# Residue Replacements in an Antibody Fv Against a DUF5666 Domain-Containing Protein

The target is the DUF5666 domain-containing protein from *Flavilitoribacter nigricans*.

Target sequence: MSMTRLLAALGLFMLTLNACSAPEKAPDHFIKGTVEGIQNGKDGYTAKIKTEDNETYFVTVSTANLSDPTQYKAVEIGSVIEVQGDEWTMGEDKQITVRQMK

Starting antibody Fv, heavy and light chains, each numbered sequentially from its first residue: VH: QVQLLESGAVLARPGTSVKISCKASGFTDTYDIDHWVKQRPGQGLEWIGGNNPAFDRKMYDPKFQGRVTITADTSTSTVFMELSSLRSEDTAVYYCARGNDPHFYYWGQGTLVTVSS VL: DIQMTQSPSSLSASVGDRVTITCKASQDVGRLLSWYQQKPEKAPKSLIYYIDNLADGVPSRFSGSGSGTDYTLTISSLQPEDFATYYCLQAKKTPATFGGGTKVEIK

Every structure here is a computed model, and whether a replacement helps, hurts or changes nothing was also judged by computation, not by experiment.

## Heavy Tyr31 to Asn and heavy Asn52 to Val

The first step changes two heavy-chain loops. In CDR-H1, Tyr31 lies against target Gly41, Gly44, Tyr45 and Thr60; in CDR-H2, Asn52 rests on target Met90. Tyr31 becomes Asn and Asn52 becomes Val.

The pair is predicted to be beneficial and becomes the reference. Asn31 makes only light contact around target Gln39 to Gly41, Tyr45 and Thr46, while Val52 stays on Met90 and heavy Arg57 gains a hydrogen bond to target Gln95. A nonpolar Val probably suits Met90 better than a polar Asn, but the step cannot divide the credit.

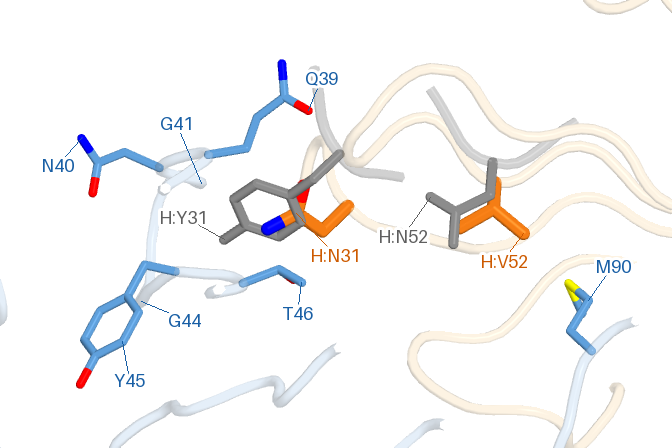
Heavy Tyr31 to Asn and Asn52 to Val, with the old side chains gray, the new ones orange and target residues, including Tyr45, Thr46 and Met90, blue. These views use one predicted model apiece and draw its polar contacts as dashes; the discussion ignores those that don't recur across predictions.

## Heavy Asn100 to Gly and light Lys93 to Ser

Heavy Asn100, in CDR-H3, grazes target Asn65. Light Lys93, in CDR-L3, has a similarly slight contact with target Thr89. The replacements are Gly and Ser.

Together they are predicted to be neutral, and the reference stays. Gly100 has no lasting contact with the target, and Ser93 still only brushes Thr89. Little was lost because, it seems, little was there.

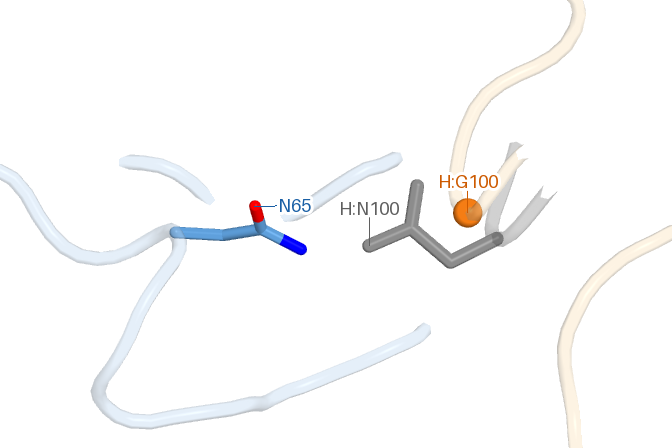
Heavy Asn100 to Gly, near target Asn65.

## Heavy Arg57 to Tyr and light Asn53 to Arg

Heavy Arg57, in CDR-H2, lies on target Phe58, forms a salt bridge with target Asp93 and hydrogen-bonds to target Gln95. Light Asn53, in CDR-L2, has no steady contact. Arg57 becomes Tyr, and Asn53 becomes Arg.

The pair comes out far behind the reference in the prediction and is dropped. The model no longer places the antibody reliably, so new contacts cannot be read from it. Tyr lacks the positive charge that Arg57 offers Asp93, a likely part of the loss, though the new Arg53 may contribute.

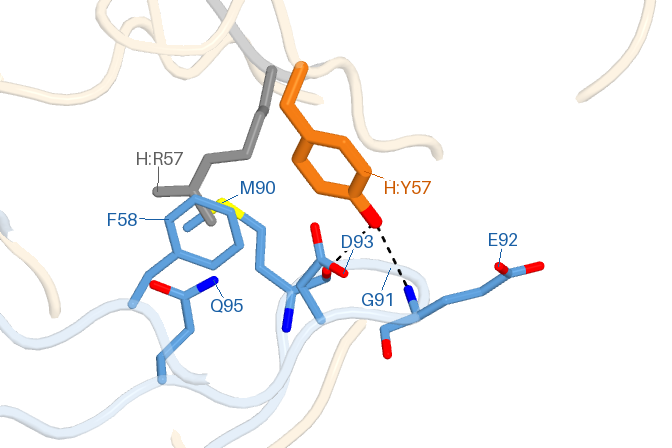
Heavy Arg57 to Tyr, with target Phe58, Asp93 and Gln95 among the residues drawn.

## Heavy Ile33 to Val and light Arg31 to Lys

Heavy Ile33, in CDR-H1, packs against target Trp88. Light Arg31, in CDR-L1, forms a salt bridge with target Asp86. Both replacements are conservative: Val for Ile, Lys for Arg.

Even so, the modelled interface deteriorates, and the reference is kept. Val33 contacts target Met90 instead of Trp88, Lys31 has only a marginal contact with Asp86, and light Thr94 loses its packing on Met90. The smaller Val may cover Trp88 less well, but either replacement could be responsible.

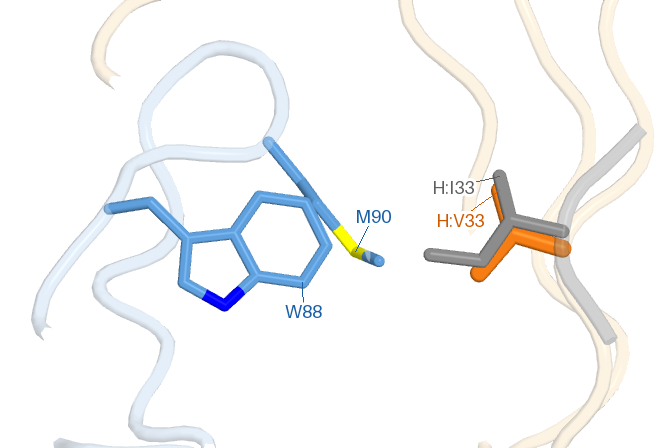
Heavy Ile33 to Val, beside target Trp88 and Met90.

## Heavy Asn100 to Leu

Asn100, still grazing target Asn65, is now replaced alone, by the nonpolar Leu.

The replacement is predicted to be neutral, so the reference does not change. Leu100 touches target Thr60 and Asn65 only lightly. A nonpolar side chain probably gains little where it finds so little surface to cover.

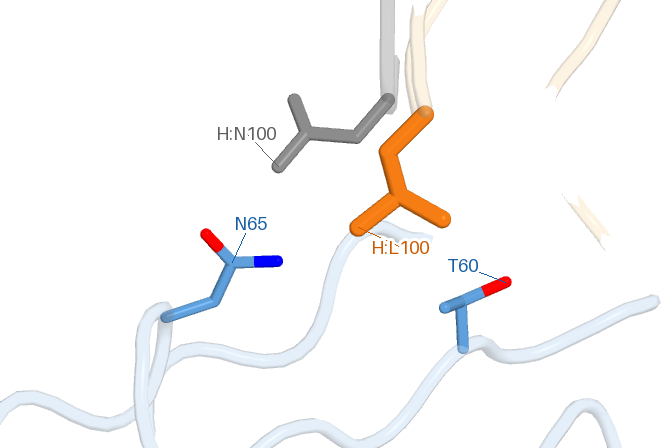
Heavy Asn100 to Leu, near target Thr60 and Asn65.

## Heavy Thr28 to Val and heavy Phe55 to Glu

Heavy Thr28, in CDR-H1, packs on target Lys42. Heavy Phe55, in CDR-H2, covers a broad patch of target Gly37, Ile38, Gln39, Thr46, Ala47, Lys48 and Phe58, and its backbone hydrogen-bonds to Gln39. Thr28 becomes Val and Phe55 becomes Glu.

This step is predicted to be strongly deleterious, and the reference stands. Val28 has no steady contact, and Glu55 keeps only traces of contact with Gln39 and Phe58. Heavy Phe27 and Asp29 pick up contacts near Lys42, but heavy Ala54 loses Thr46 and light Thr94 loses Met90. A charged Glu is probably a poor substitute for an aromatic ring against Ile38 and Phe58.

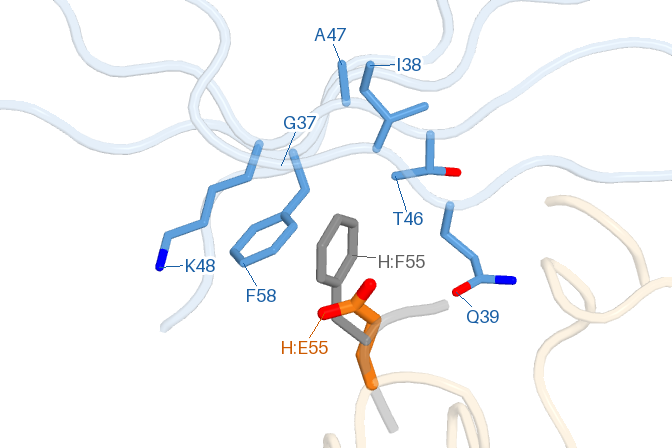
Heavy Phe55 to Glu, facing target Ile38, Gln39, Thr46, Lys48 and Phe58, among others.

## Heavy Thr28 to Ile

Thr28, which packs on target Lys42, is replaced by Ile, with nothing else altered.

The design comes out ahead in the prediction, and Ile28 joins the reference. Yet Ile28 itself has no steady target contact. Its neighbors gain instead: Asp29 packs on target Gly41 and its side chain hydrogen-bonds to the backbone of Lys42, while the side chain of Thr30 hydrogen-bonds to the backbone of target Asn40. Any benefit is therefore probably indirect.

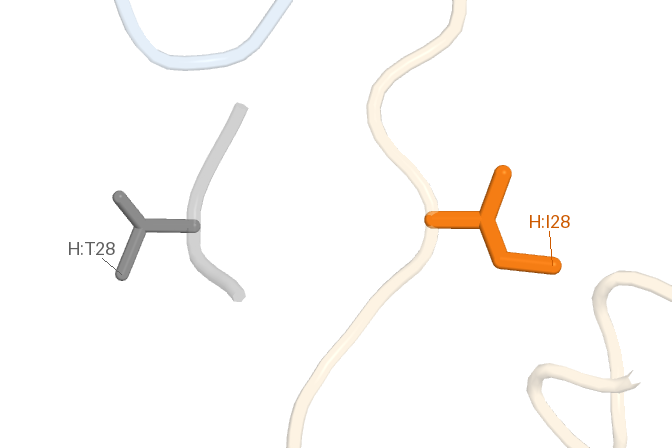
Heavy Thr28 to Ile, with the old binder laid onto the new pose and no target residue close enough to be drawn.

## Heavy Asn100 to Leu, repeated

The same Leu is tried in the updated reference, where Asn100 again just reaches target Asn65.

Once more the prediction is neutral, and Asn100 is retained. Leu100 lightly touches target Ser62 and Asn65, while heavy Asp29 loses its contacts with Gly41 and Lys42. Why that loss carries no predicted cost is not clear from the contacts; it also cautions against crediting Asp29 alone for the gain seen with Ile28.

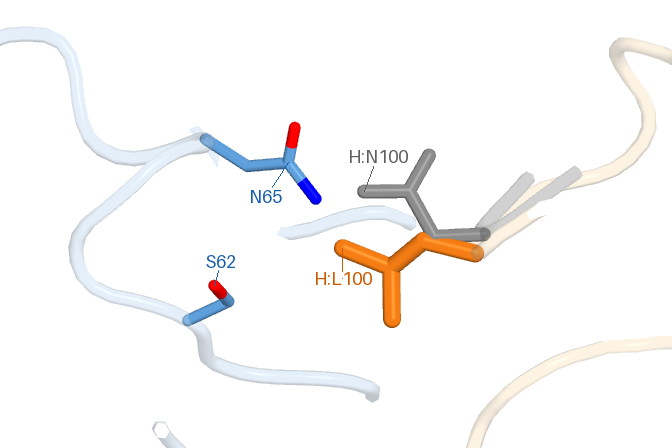
Heavy Asn100 to Leu in the updated reference, near target Ser62 and Asn65.

## Heavy Asp101 to Ala and light Asn53 to Asp

Heavy Asp101, in CDR-H3, has a faint contact with target Thr97, and light Asn53 has no steady one. They become Ala and Asp.

Neither gain nor loss is predicted, and the reference remains in place. Ala101 packs on target Trp88, Asp53 grazes target Thr4, and heavy Arg57 adds contact with Met90. Against this, heavy Met59 loses Gly91 and heavy Pro102 loses Trp88. These small exchanges may simply offset one another.

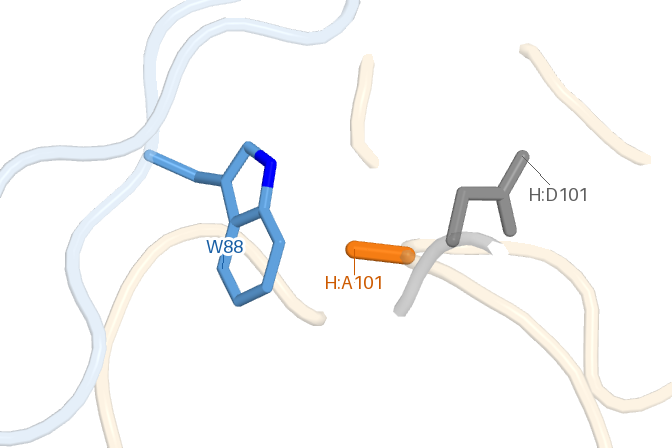
Heavy Asp101 to Ala, with the old binder laid onto the new pose beside target Trp88.

## Heavy Phe27 to Asp and light Lys92 to Val

Heavy Phe27, in CDR-H1, has no steady target contact in this reference. Light Lys92, in CDR-L3, is busier: its side chain hydrogen-bonds to the backbone of target Glu87, and its backbone pairs with that of target Thr89. Phe27 becomes Asp and Lys92 becomes Val.

The modelled interface deteriorates severely, and both replacements are discarded. Asp27 still touches nothing steadily. Val92 packs on Trp88, but both Lys92 hydrogen bonds disappear, as do those from heavy Thr30 and Asn31 to the target backbone. Val's nonpolar side chain cannot replace the hydrogen bond to Glu87, a plausible contributor to the loss.

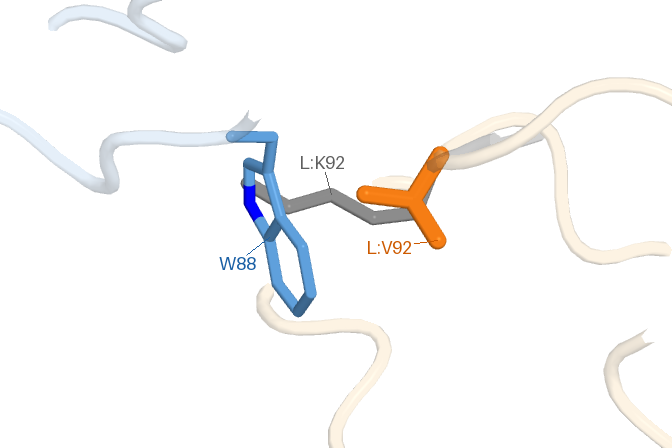
Light Lys92 to Val, with the old binder laid onto the new pose beside target Trp88.

## Heavy Thr30 to Asn and light Ala96 to Phe

The side chain of heavy Thr30 hydrogen-bonds to the backbone of target Asn40. Light Ala96, in CDR-L3, has no steady contact. The replacements are Asn and Phe.

The pair is predicted to be beneficial and is carried forward as the new reference. Asn30 preserves the hydrogen bond to Asn40, Phe96 packs on target Trp88, and light Lys93 now packs on Thr89. The new aromatic contact with Trp88 is an attractive explanation, although the two replacements were not separated.

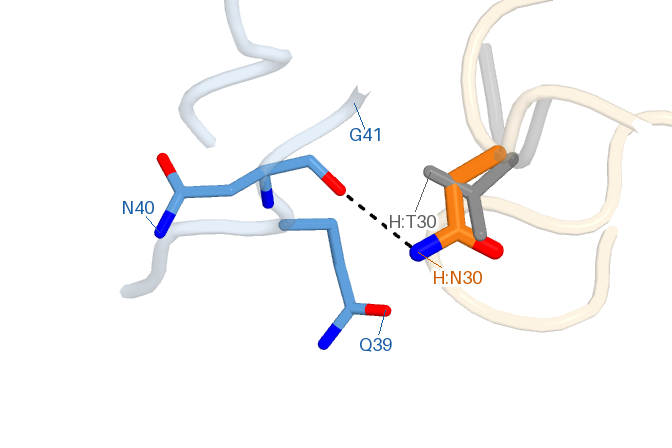
Heavy Thr30 to Asn, near target Gln39, Asn40 and Gly41.

## Light Ala91 to Phe

Light Ala91, also in CDR-L3, barely reaches target Trp88. Phe takes its place.

This time the larger ring is predicted to be neutral, and the reference is unchanged. Phe91 has no more than a glancing contact with Trp88, though the backbone of heavy Asn100 gains a hydrogen bond to Asn65. Added aromatic bulk probably helps little when it does not settle on the target.

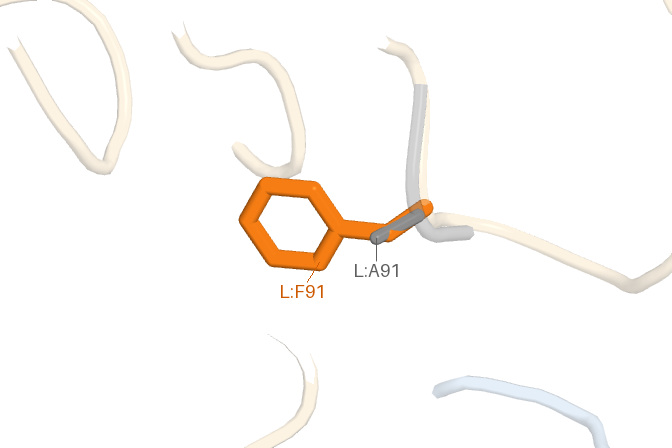
Light Ala91 to Phe, with no target residue close enough to be drawn.

## Heavy Asp29 to Glu and heavy Phe55 to Tyr

Heavy Asp29 packs on target Gly41 and hydrogen-bonds to the backbone of Lys42. Phe55 still covers target Gly37, Ile38, Gln39, Thr46, Lys48 and Phe58. Glu replaces Asp29, and Tyr replaces Phe55.

The design comes out behind in the prediction, leaving the reference as it was. Glu29 keeps the hydrogen bond but sits near the like-charged target Asp43. Tyr55 gains a hydrogen bond to Gln95 yet retains only Thr46 and Phe58 from the old patch, and heavy Asn31 loses contacts with Tyr45, Thr46 and Thr60. The narrower coverage by the more polar Tyr may matter, but Glu29 clouds the verdict.

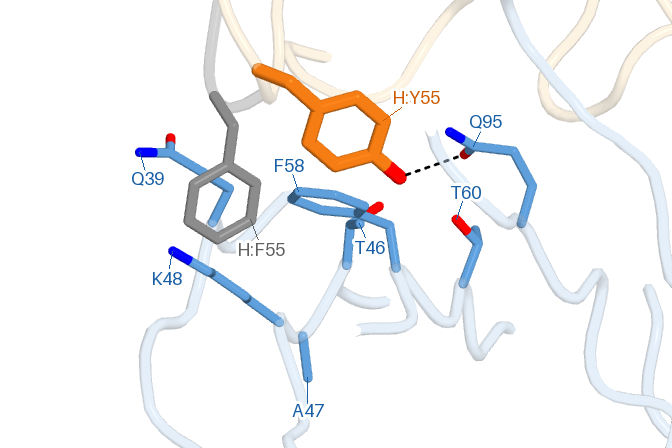
Heavy Phe55 to Tyr, with target Thr46, Phe58 and Gln95 among the residues drawn.

## Heavy Asp29 to Glu and heavy Arg57 to Phe

Glu29 returns, now with a replacement at Arg57, which contacts target Phe58, Asp93 and Gln95 as before. Phe takes the place of Arg57.

The combination is predicted to be deleterious, and the reference holds. Phe57 packs on target Phe58, Met90, Asp93 and Gln95, but the salt bridge and hydrogen bond are gone. Asn31 again loses contacts with Tyr45 and Thr46. Uncharged Phe cannot answer the charge of Asp93, a likely cost, with Glu29 again a possible contributor.

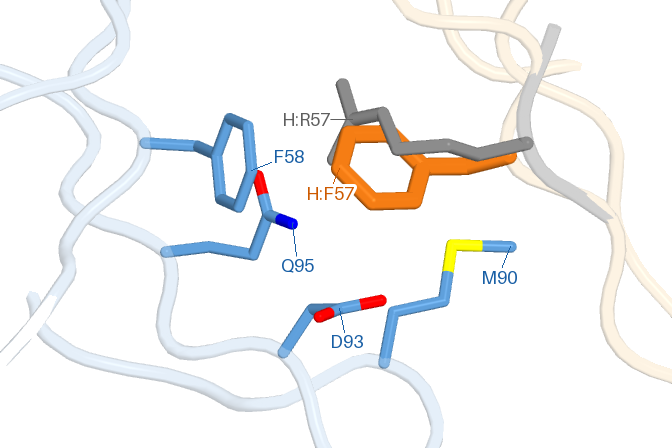
Heavy Arg57 to Phe, with the old binder laid onto the new pose near target Phe58, Met90, Asp93 and Gln95.

## Heavy Asn31 to Arg

Heavy Asn31 now packs on target Tyr45 and Thr60 and hydrogen-bonds to both the backbone and the side chain of Thr46. Arg replaces it, alone.

The modelled interface deteriorates, so Asn31 stays. Arg31 gains a salt bridge with target Asp43 and a hydrogen bond to Ser62, and keeps Thr60, but it gives up Tyr45 and Thr46; light Lys93 also loses Thr89. The new charge pairing apparently does not repay the contacts lost by the compact, polar Asn.

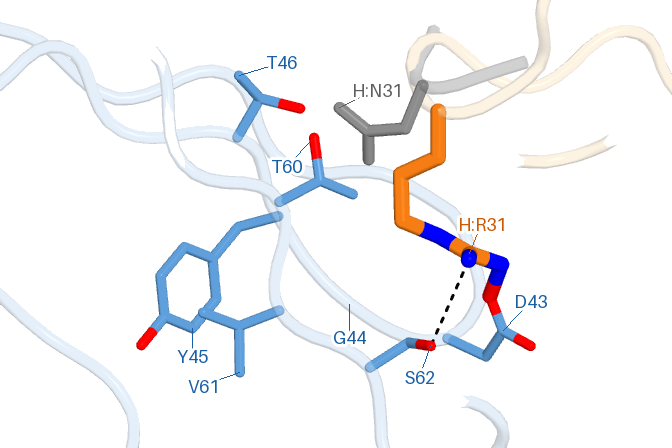
Heavy Asn31 to Arg, with target Asp43, Tyr45, Thr46, Thr60 and Ser62 among the residues drawn.

## Light Tyr50 to Phe and light Thr94 to Tyr

Light Tyr50, in CDR-L2, packs on target Asp86. Light Thr94, in CDR-L3, packs on Met90, pairs backbone to backbone with Thr89 and uses its side chain to hydrogen-bond to the backbone of Gly91. They become Phe and Tyr.

The pair is predicted to be strongly deleterious, and the reference survives. Phe50 still packs on Asp86. Tyr94 keeps a backbone hydrogen bond to Thr89 and packs on Gly91, but loses Met90 and the side-chain hydrogen bond; Lys93 loses Thr89 as well. The bulk of Tyr at 94 is the likelier problem, though Phe50 is not cleared.

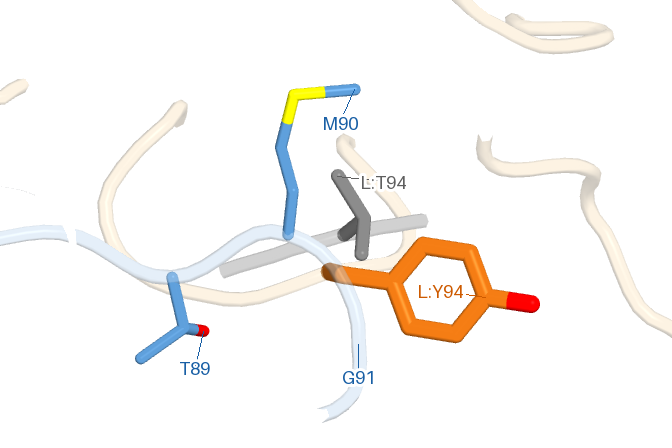
Light Thr94 to Tyr, near target Thr89, Met90 and Gly91.

## The final design

The overall best is the reference set by heavy Asn30 and light Phe96. It also carries heavy Ile28, Asn31 and Val52, and is predicted to be far better than the starting design.

Final antibody Fv, heavy and light chains: VH: QVQLLESGAVLARPGTSVKISCKASGFIDNNDIDHWVKQRPGQGLEWIGGNVPAFDRKMYDPKFQGRVTITADTSTSTVFMELSSLRSEDTAVYYCARGNDPHFYYWGQGTLVTVSS VL: DIQMTQSPSSLSASVGDRVTITCKASQDVGRLLSWYQQKPEKAPKSLIYYIDNLADGVPSRFSGSGSGTDYTLTISSLQPEDFATYYCLQAKKTPFTFGGGTKVEIK

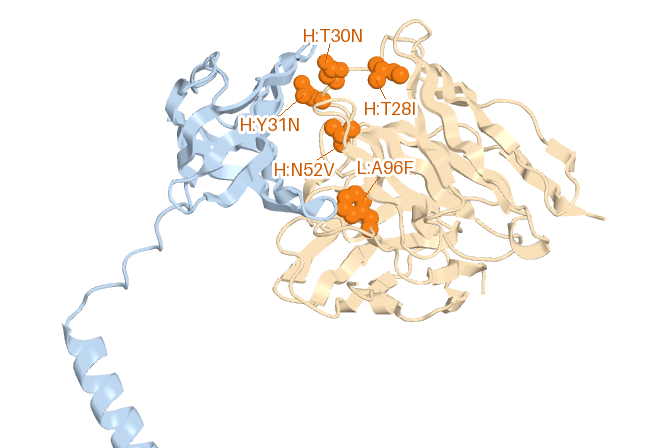
The whole final complex, with the target pale blue, the binder pale orange and the side chains that differ from the start shown as orange spheres.

## What this target wants from a binder

The predictions favor a broad aromatic side chain at heavy 55, over target Ile38, Thr46 and Phe58. Phe outperforms both Glu and Tyr there, although each came with a second replacement. At heavy 57 they favor Arg, facing Asp93 and Gln95; Tyr and Phe both fall behind, again in company.

Heavy 31 favors a small polar Asn near Tyr45 and Thr46. Arg there, tested alone, is worse despite its salt bridge. Ile at heavy 28 is also supported by a test on its own, though its benefit appears indirect. Val at heavy 52, against Met90, and Asn at heavy 30, bonded to the backbone of Asn40, belong to improved pairs, so their own shares are unknown.

Around Trp88, nonpolar side chains look suitable: Ile at heavy 33 and Phe at light 96. Phe at light 91, which hardly touches Trp88, adds nothing. In the light chain, the predictions favor keeping Arg31 opposite Asp86, Lys92 for its hydrogen bond to the backbone of Glu87, and the compact Thr94 beside Met90 and Gly91, though none of these was tested alone.

Heavy 100 is tolerant: Gly and Leu are both neutral. The main things to avoid are losing the positive charge near Asp93, putting a charge in place of the ring at heavy 55, and adding bulk at light 94. A new salt bridge or a larger side chain is worth little, in these predictions, if it displaces contacts that already work.